# Redesigning a minibinder for an HxlR family regulator

The target was a bacterial HxlR family transcriptional regulator.

Target sequence: MAPHGKAPKKAKKTAPKAVRKSAPRPGRPVRGSATGRPVMALIDLIGRRWVLRILWELRSGPLTFRALQEACGGISPSVLNARLADLKETGLLEHEEAEGYRMTQLGRELTEQLAPLTGWAERWARQLEKSGKA

Starting minibinder: SSRLSRQLRALARELRRLAKNPFVSPDDKEVLRRLADLLDEHADDVDREGEPMEIRARLFLNFSIKMAPQIARRAAEAAAAQ

Folding the sequences together gives this model.
């Protein structure tokens, strides 16, 4: 029962996961695409219900499965589990036993594209005000 | 229909118009058409289901707004090179 079994063995549990076939992937025919190019797979992934919401809820740090389910409101456990699996397999999330799900660096980079347009519009408005004062 | 659903559909129309531009590459045309289809789908969801769908649709709108200018810029550069 030594604590040793916790540190190095976590990597084993995840070995057969990231390259599984449960997520949209290049090469699979999808709507509007003859090839399944990587950008089309991304668009189809983020266009699925709940995917963008899950990423948004994780913007401030990790959440457990139950916390995500509550934050998303109305998502069934089976759908949430499928979406989390998709997001893990595409490298956008990772799972930590103690804290639950968190975005990877790649996931954070993608989520910056989700930033509300309002922030840009506010900066643009400030730019116009400064120009008018000059 | 709501203001958000009208915005989503308006952007979808603009993306489809951009996809007809002869200086937009075939790969970019495919992106634009898929985004437009998804924008319409999100607009339908907002009209049908209301508030529960609005945050997801706004996030997708933001993503699409950020992608479309990059494609338009590439097309303008291609046109200027002619």
């Amino acid at each position: 029962m030594a604590p040793h079994g916790k540190a190095p063995k976590k990597a084993k549990k995840t070995a057969p996961k990231a390259v599984r076939k449960s997520a949209p992937r290049p090469g699979r025919p999808v709507r509007g695409s003859a090839t399944g190019r990587p950008v089309m797979a991304l668009i189809d992934l983020i266009g699925r219900r709940w995917v963008l919401r899950i990423l948004w809820e994780l913007r401030s740090g990790p959440l457990t499965f139950r916390a995500l389910q509550e934050a998303c409101g109305g998502i069934s456990p089976s759908v949430l589990n499928a979406r989390l699996a998709d997001l893990k397999e595409t490298g956008l999330l990772e799972h930590e036993e103690a804290e639950g799900y968190r975005m990877t660096q790649l996931g954070r980079e993608l989520t910056e594209q989700l930033a509300p347009l309002t922030g840009w519009a506010e900066r643009w408005a400030r730019q116009l005000e400064k120009s008018g004062k000059a | 229909s709501s203001r958000l659903s009208r915005q989503l559909r308006a952007l979808a129309r603009e993306l489809r118009r951009l996809a007809k531009n002869p200086f937009v590459s075939p790969d970019d045309k495919e992106v634009l058409r898929r985004l437009a289809d998804l924008l319409d789908e999100h607009a339908d969801d907002v009209d049908r289901e209301g508030e529960p769908m609005e945050i997801r649709a706004r996030l997708f709108l933001n993503f699409s707004i950020k992608m479309a200018p990059q494609i338009a810029r590439r097309a303008a550069e291609a046109a200027a090179a002619q």

All structures and outcomes described here come from a computational model, so they are plausible predictions that have not been tested by experiment.

Round 1. The binder mutation F63L was predicted to be harmful. In the starting design, F63 sat on the binder's third helix and rested against the target's I46 and L114. With leucine there, the model could not place the binder reliably. Leucine is also hydrophobic, but it may have been too small to bridge those two side chains.

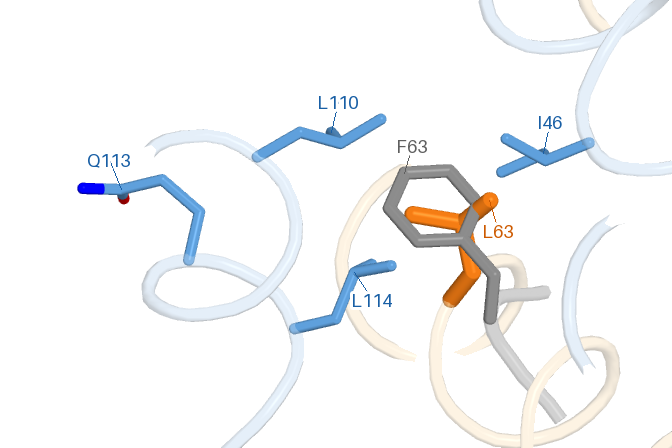
F63L near the target's I46, L110, Q113 and L114, with the old side chain in gray, the new one in orange and target residues in blue. Only one of the repeated predictions is pictured each time, with dashes for its possible hydrogen bonds; the text follows the consensus of the predictions, so the two can differ.

Round 2. E49L, F60V and F63W were tried together, and the set was predicted to be harmful. No dependable binding mode emerged. E49, on the binder's second helix, had formed a salt bridge with the target's R49, which leucine cannot do. The other mutations shrank the side chain lying against the target's I46 and L52 and enlarged its neighbor, so any of the three could have been responsible.

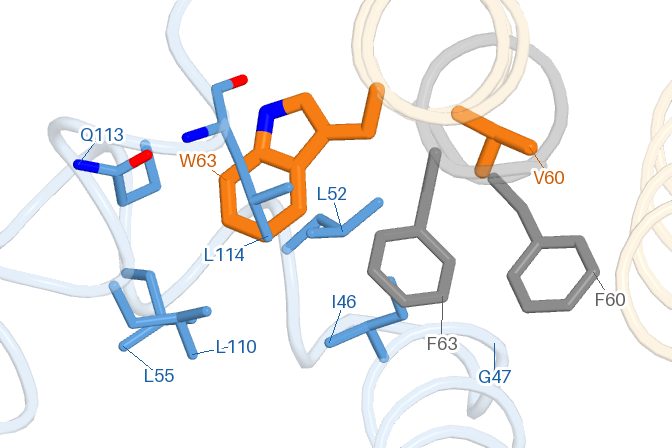
F63W and F60V near the target's I46, L52 and L114.

Round 3. For E30A, L35K and L59F, the prediction was harmful, and the binder's position became uncertain. On the second helix, E30 had paired with the target's R37 and L35 had touched its I43. On the third, L59 had nestled among the target's L52, W56 and L114. Removing a charge pair, putting lysine against a nonpolar surface and crowding a hydrophobic contact were all possible costs.

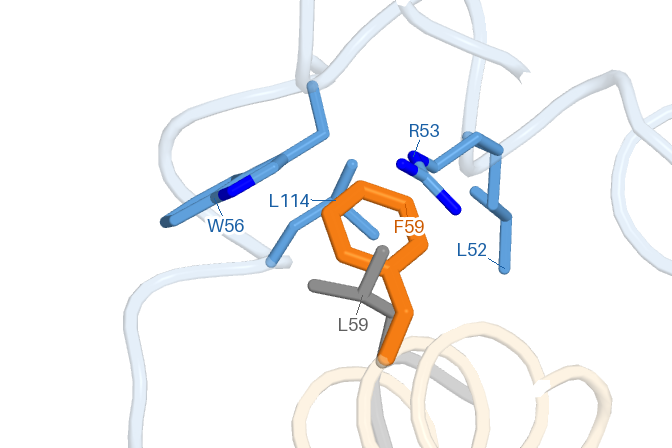
L59F overlaid on the earlier pose, among the target's L52, R53, W56 and L114.

Round 4. The pair D27N and L59V was also predicted to be harmful, with no convincing complex. The binder's D27 had held the target's R37 through a salt bridge and a backbone hydrogen bond. Asparagine keeps the shape of aspartate but drops its charge, while valine has less reach than leucine and is less comfortable in a helix.

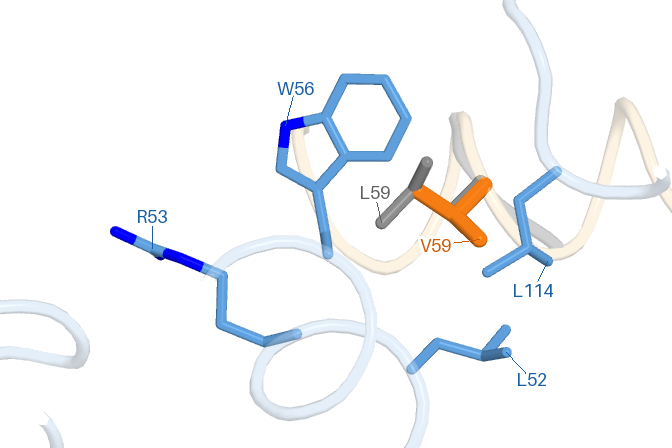
L59V overlaid on the earlier pose, beside the target's L52, W56 and L114.

Round 5. Combining E30I, V31I and L38M gave a harmful prediction. The binder's V31 had lain against the target's M40 and I43, and L38 against its I43 and G47. Both stayed hydrophobic, whereas E30I removed an acidic partner of the target's R37. That loss was a reasonable suspect, but the variant had no reliable pose in which to check it.

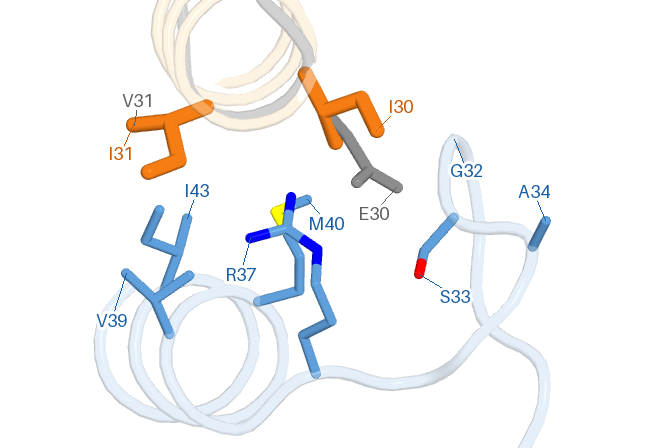
E30I and V31I overlaid on the earlier pose, near the target's R37, M40 and I43.

Round 6. R34Q, on the binder's second helix, was predicted to be helpful. The arginine had touched the target's M40 and formed a salt bridge with its D44. Glutamine gave up that bridge, kept the M40 contact, and both leaned on the target's R31 and hydrogen bonded to its backbone. In this setting, the new hold on the loop apparently outweighed the lost charge pair. This variant became the current lead.

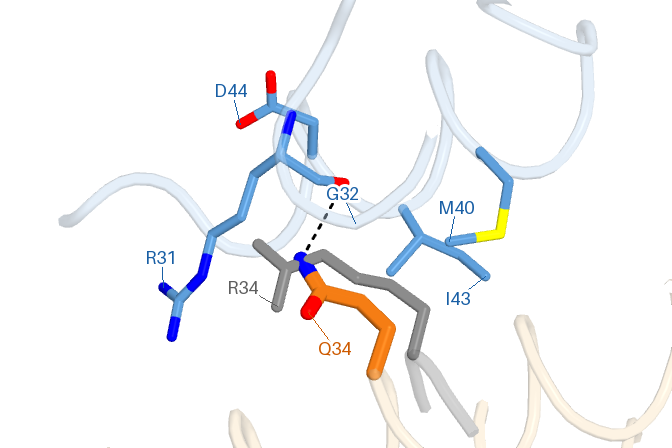
R34Q near the target's R31, M40 and D44.

Round 7. Q34W, P52T and N62M together were predicted to be very harmful, leaving the model unsure where the binder belonged. Tryptophan put a bulky ring in place of the glutamine that had bonded to the target's R31. The binder's P52 had only grazed the target's R53, and N62 its L114 and A115. The old contacts pointed toward position 34, though replacing a proline could also have altered the binder's own shape.

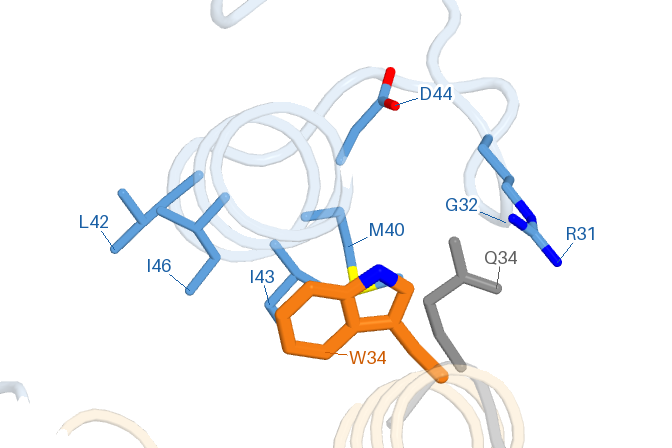
Q34W overlaid on the earlier pose, near the target's R31, M40 and D44.

Round 8. E49D with I55T was predicted to be strongly harmful, and no trustworthy pose was found. The first mutation shortened the acid paired with the target's R49. The second put a smaller, more polar side chain on the third helix, where isoleucine had met the target's R53 and W56. Their separate effects could not be read from this round.

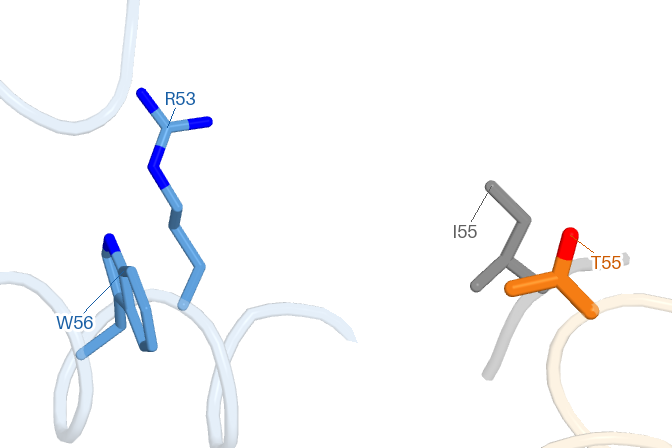
I55T beside the target's R53 and W56.

Round 9. The trio E41L, E49D and L59D came out as very harmful in the prediction, again without a settled complex. The binder's E41 had made a salt bridge with the target's R31, so one charge pair was removed while the acid at position 49 was shortened. L59D also aimed a negative charge at the target's L52, W56 and L114, where shedding water would probably be costly.

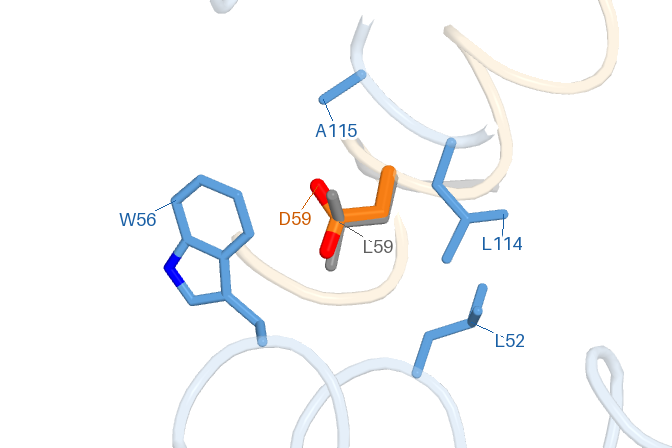
L59D overlaid on the earlier pose, facing the target's L52, W56 and L114.

Round 10. On its own, E49D was predicted to be harmful, and the binder could not be placed with confidence. Aspartate has the same charge as glutamate but is one carbon shorter, which suggested that pairing with the target's R49 depended on reach. The drop was smaller than in rounds 8 and 9, so the accompanying mutations probably added to the damage there.

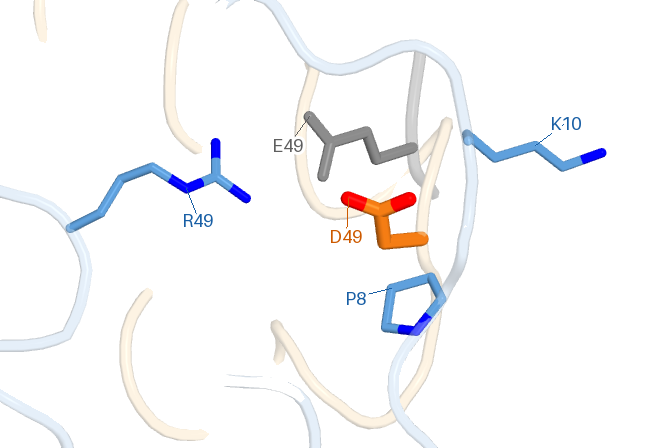
E49D near the target's R49, P8 and K10.

Round 11. L35V, E41W and F60Q were predicted to be highly harmful as a group. They trimmed the binder's contact with the target's I43, removed the acid paired with its R31, and put a polar amide where a ring had covered its I46, G47 and L52. With three contacts disturbed and no clear pose, the blame could not be divided.

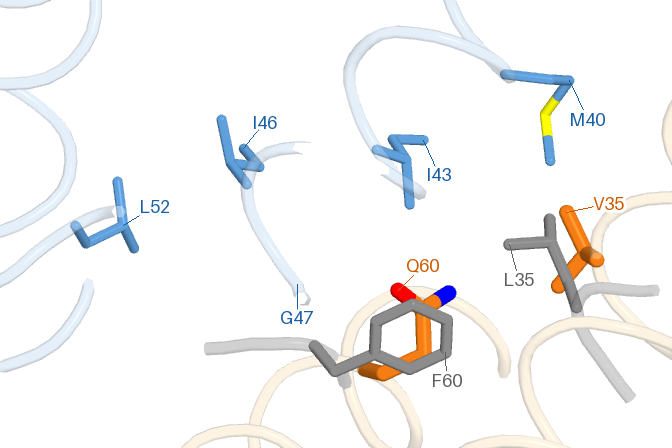
F60Q and L35V near the target's I43, I46, G47 and L52.

Round 12. Q34R, R56D and R58E together were predicted to be very helpful. The binder's R56, on the third helix, had sat close to the target's R49, one positive charge beside another. Aspartate instead hydrogen bonded to the backbone of the target's W50, L52 and R53. That stretch runs from a loop into the start of a helix, where free backbone NH groups tend to welcome oxygen atoms. Meanwhile, the restored R34 traded the R31 bond for the D44 salt bridge, and E58 only brushed the target's T118. Position 56 offered the likeliest explanation, though it was not tested alone. All three mutations went into the current lead.

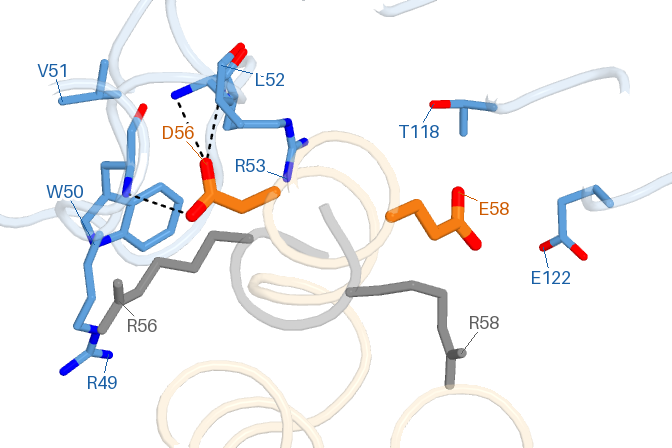
R56D and R58E, with the target's R49 through R53 and T118.

Round 13. A harmful prediction followed for D56N, F60I and N62M. Asparagine kept only one of the aspartate's three backbone partners, the target's R53. Isoleucine still touched the target's I46 and L52 but missed G47. Methionine added contact with the target's P116 while losing the hydrogen bond that N62 had made to the backbone of L114. The thinner set of hydrogen bonds may have accounted for the decline.

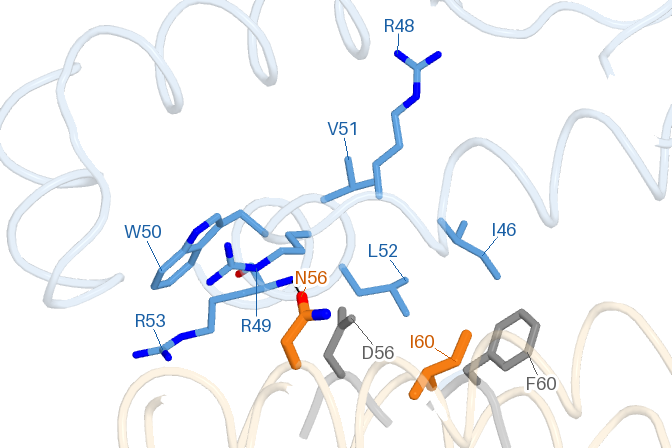
D56N and F60I near the target's I46, W50, L52 and R53.

Round 14. The single mutation F60P was predicted to be severely harmful, with no credible complex. It removed the ring lying over the target's I46, G47 and L52. Proline also lacks the backbone NH that a helix relies on, so it may have distorted the binder's third helix and the other contacts along it.

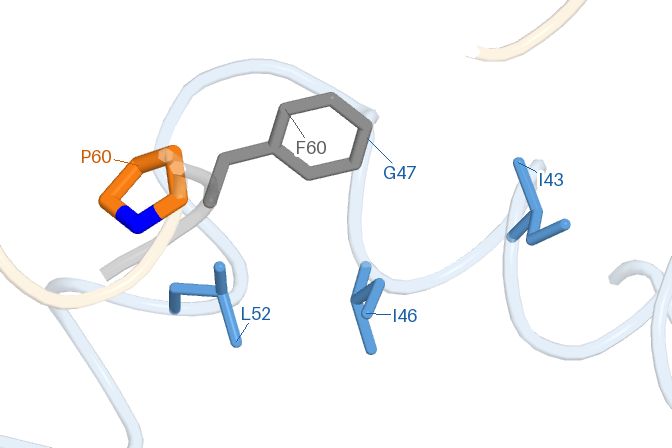
F60P overlaid on the earlier pose, near the target's I43, I46, G47 and L52.

Round 15. D56K, too, was predicted to be very harmful. Lysine lost all of the aspartate's hydrogen bonds to the target's backbone and lay against its R49 instead. Elsewhere, the binder's K66 lost its bond to the target's Q113. Because nothing else was mutated, this was good evidence that the site disfavored a positive side chain unable to accept hydrogen bonds.

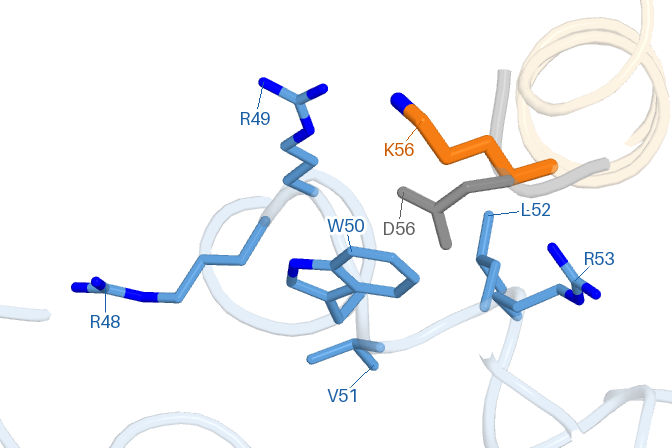
D56K beside the target's R48 through R53.

Round 16. Together, I55T and D56Q were predicted to be helpful. Threonine kept the isoleucine's contacts with the target's R53 and W56. Glutamine retained all three backbone partners of the aspartate and added the target's I46, R48 and V51. Its amide can both donate and accept hydrogen bonds, and it reaches farther than that of asparagine, which may have let it fit the turn more fully. A negative charge was apparently not essential here. The pair was carried into the current lead, although neither mutation had been isolated.

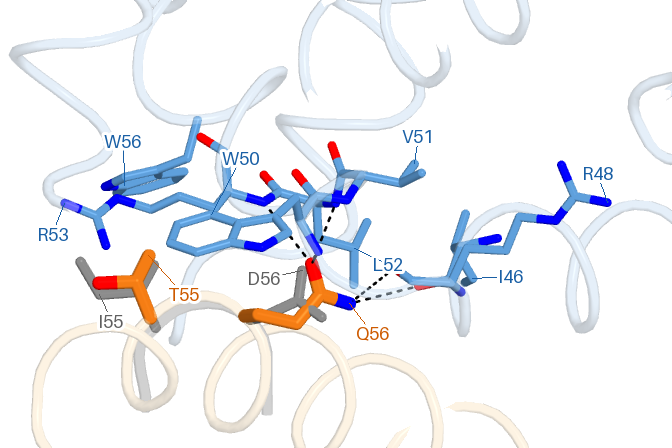
D56Q and I55T near the target's I46, R48, W50 through R53, and W56.

Round 17. T55V was predicted to be harmless, with no clear gain or loss. Valine has nearly the shape of threonine and touched the same target residues, R53 and W56, suggesting that the hydroxyl mattered little. The current lead kept T55.

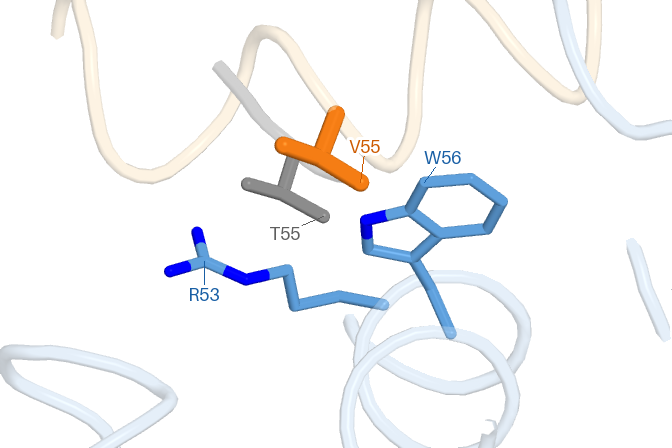
T55V beside the target's R53 and W56.

Round 18. The combination of E30G, F60Y and M67K was predicted to be harmful. Glycine lost the salt bridge to the target's R37 and made only faint contact with its M40. Tyrosine kept the phenylalanine's contacts and added a hydrogen bond to the backbone of the target's I43. The binder's M67 had skimmed the target's V39, and lysine found no lasting partner. Losing E30, and putting flexible glycine in a helix, may have outweighed the new bond, but F60Y was never judged alone.

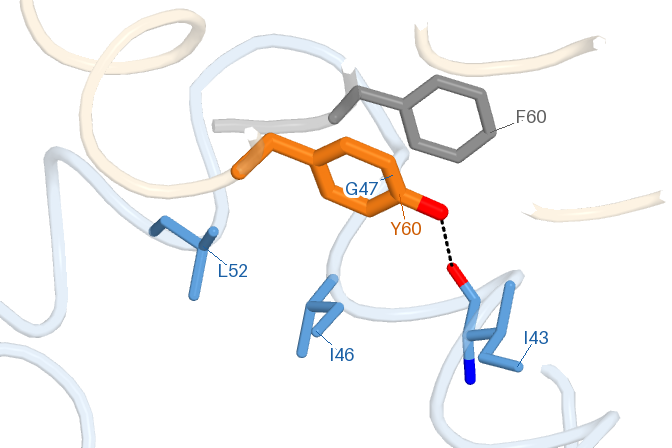
F60Y near the target's I43, I46, G47 and L52.

The best design overall came from round 16. It differed from the start by I55T, R56Q and R58E, with position 34 back to arginine. It was predicted to be a large improvement, and its interface was modelled with confidence.

Final minibinder: SSRLSRQLRALARELRRLAKNPFVSPDDKEVLRRLADLLDEHADDVDREGEPMETQAELFLNFSIKMAPQIARRAAEAAAAQ

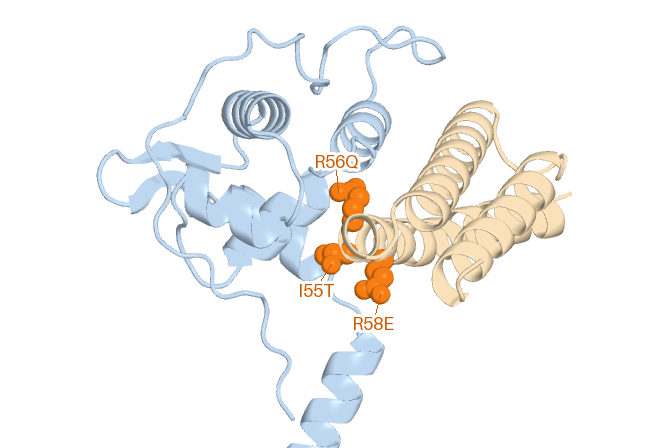
The final complex, with the target in pale blue, the binder in pale orange and the side chains that differ from the start as orange spheres.

For this target, the predictions favored a hydrophobic center with well-placed polar groups around it. On the binder's third helix, L59, F60 and F63 covered the patch formed by the target's I46, L52, W56 and L114. On the second, V31, L35 and L38 covered the target's M40, I43 and G47. Every variant that altered these six fared worse, though only F63L and F60P were tested alone.

Binder position 56 did best with a side chain able to hydrogen bond to the target's backbone around W50 to R53. Glutamine featured in the best design and aspartate in another strong one. Position 55 accepted threonine or valine, and position 34 worked with arginine or glutamine. At the edges, the predictions favored acids facing the target's arginines: D27 and E30 for R37, and D45 and E49 for R49. The binder's N62 and K66 added bonds to the target's backbone at L114 and Q113.

The clearest things to avoid, by these predictions, were a positive charge at binder position 56, a shorter acid at 49, proline at 60 and shrinking F63 to leucine.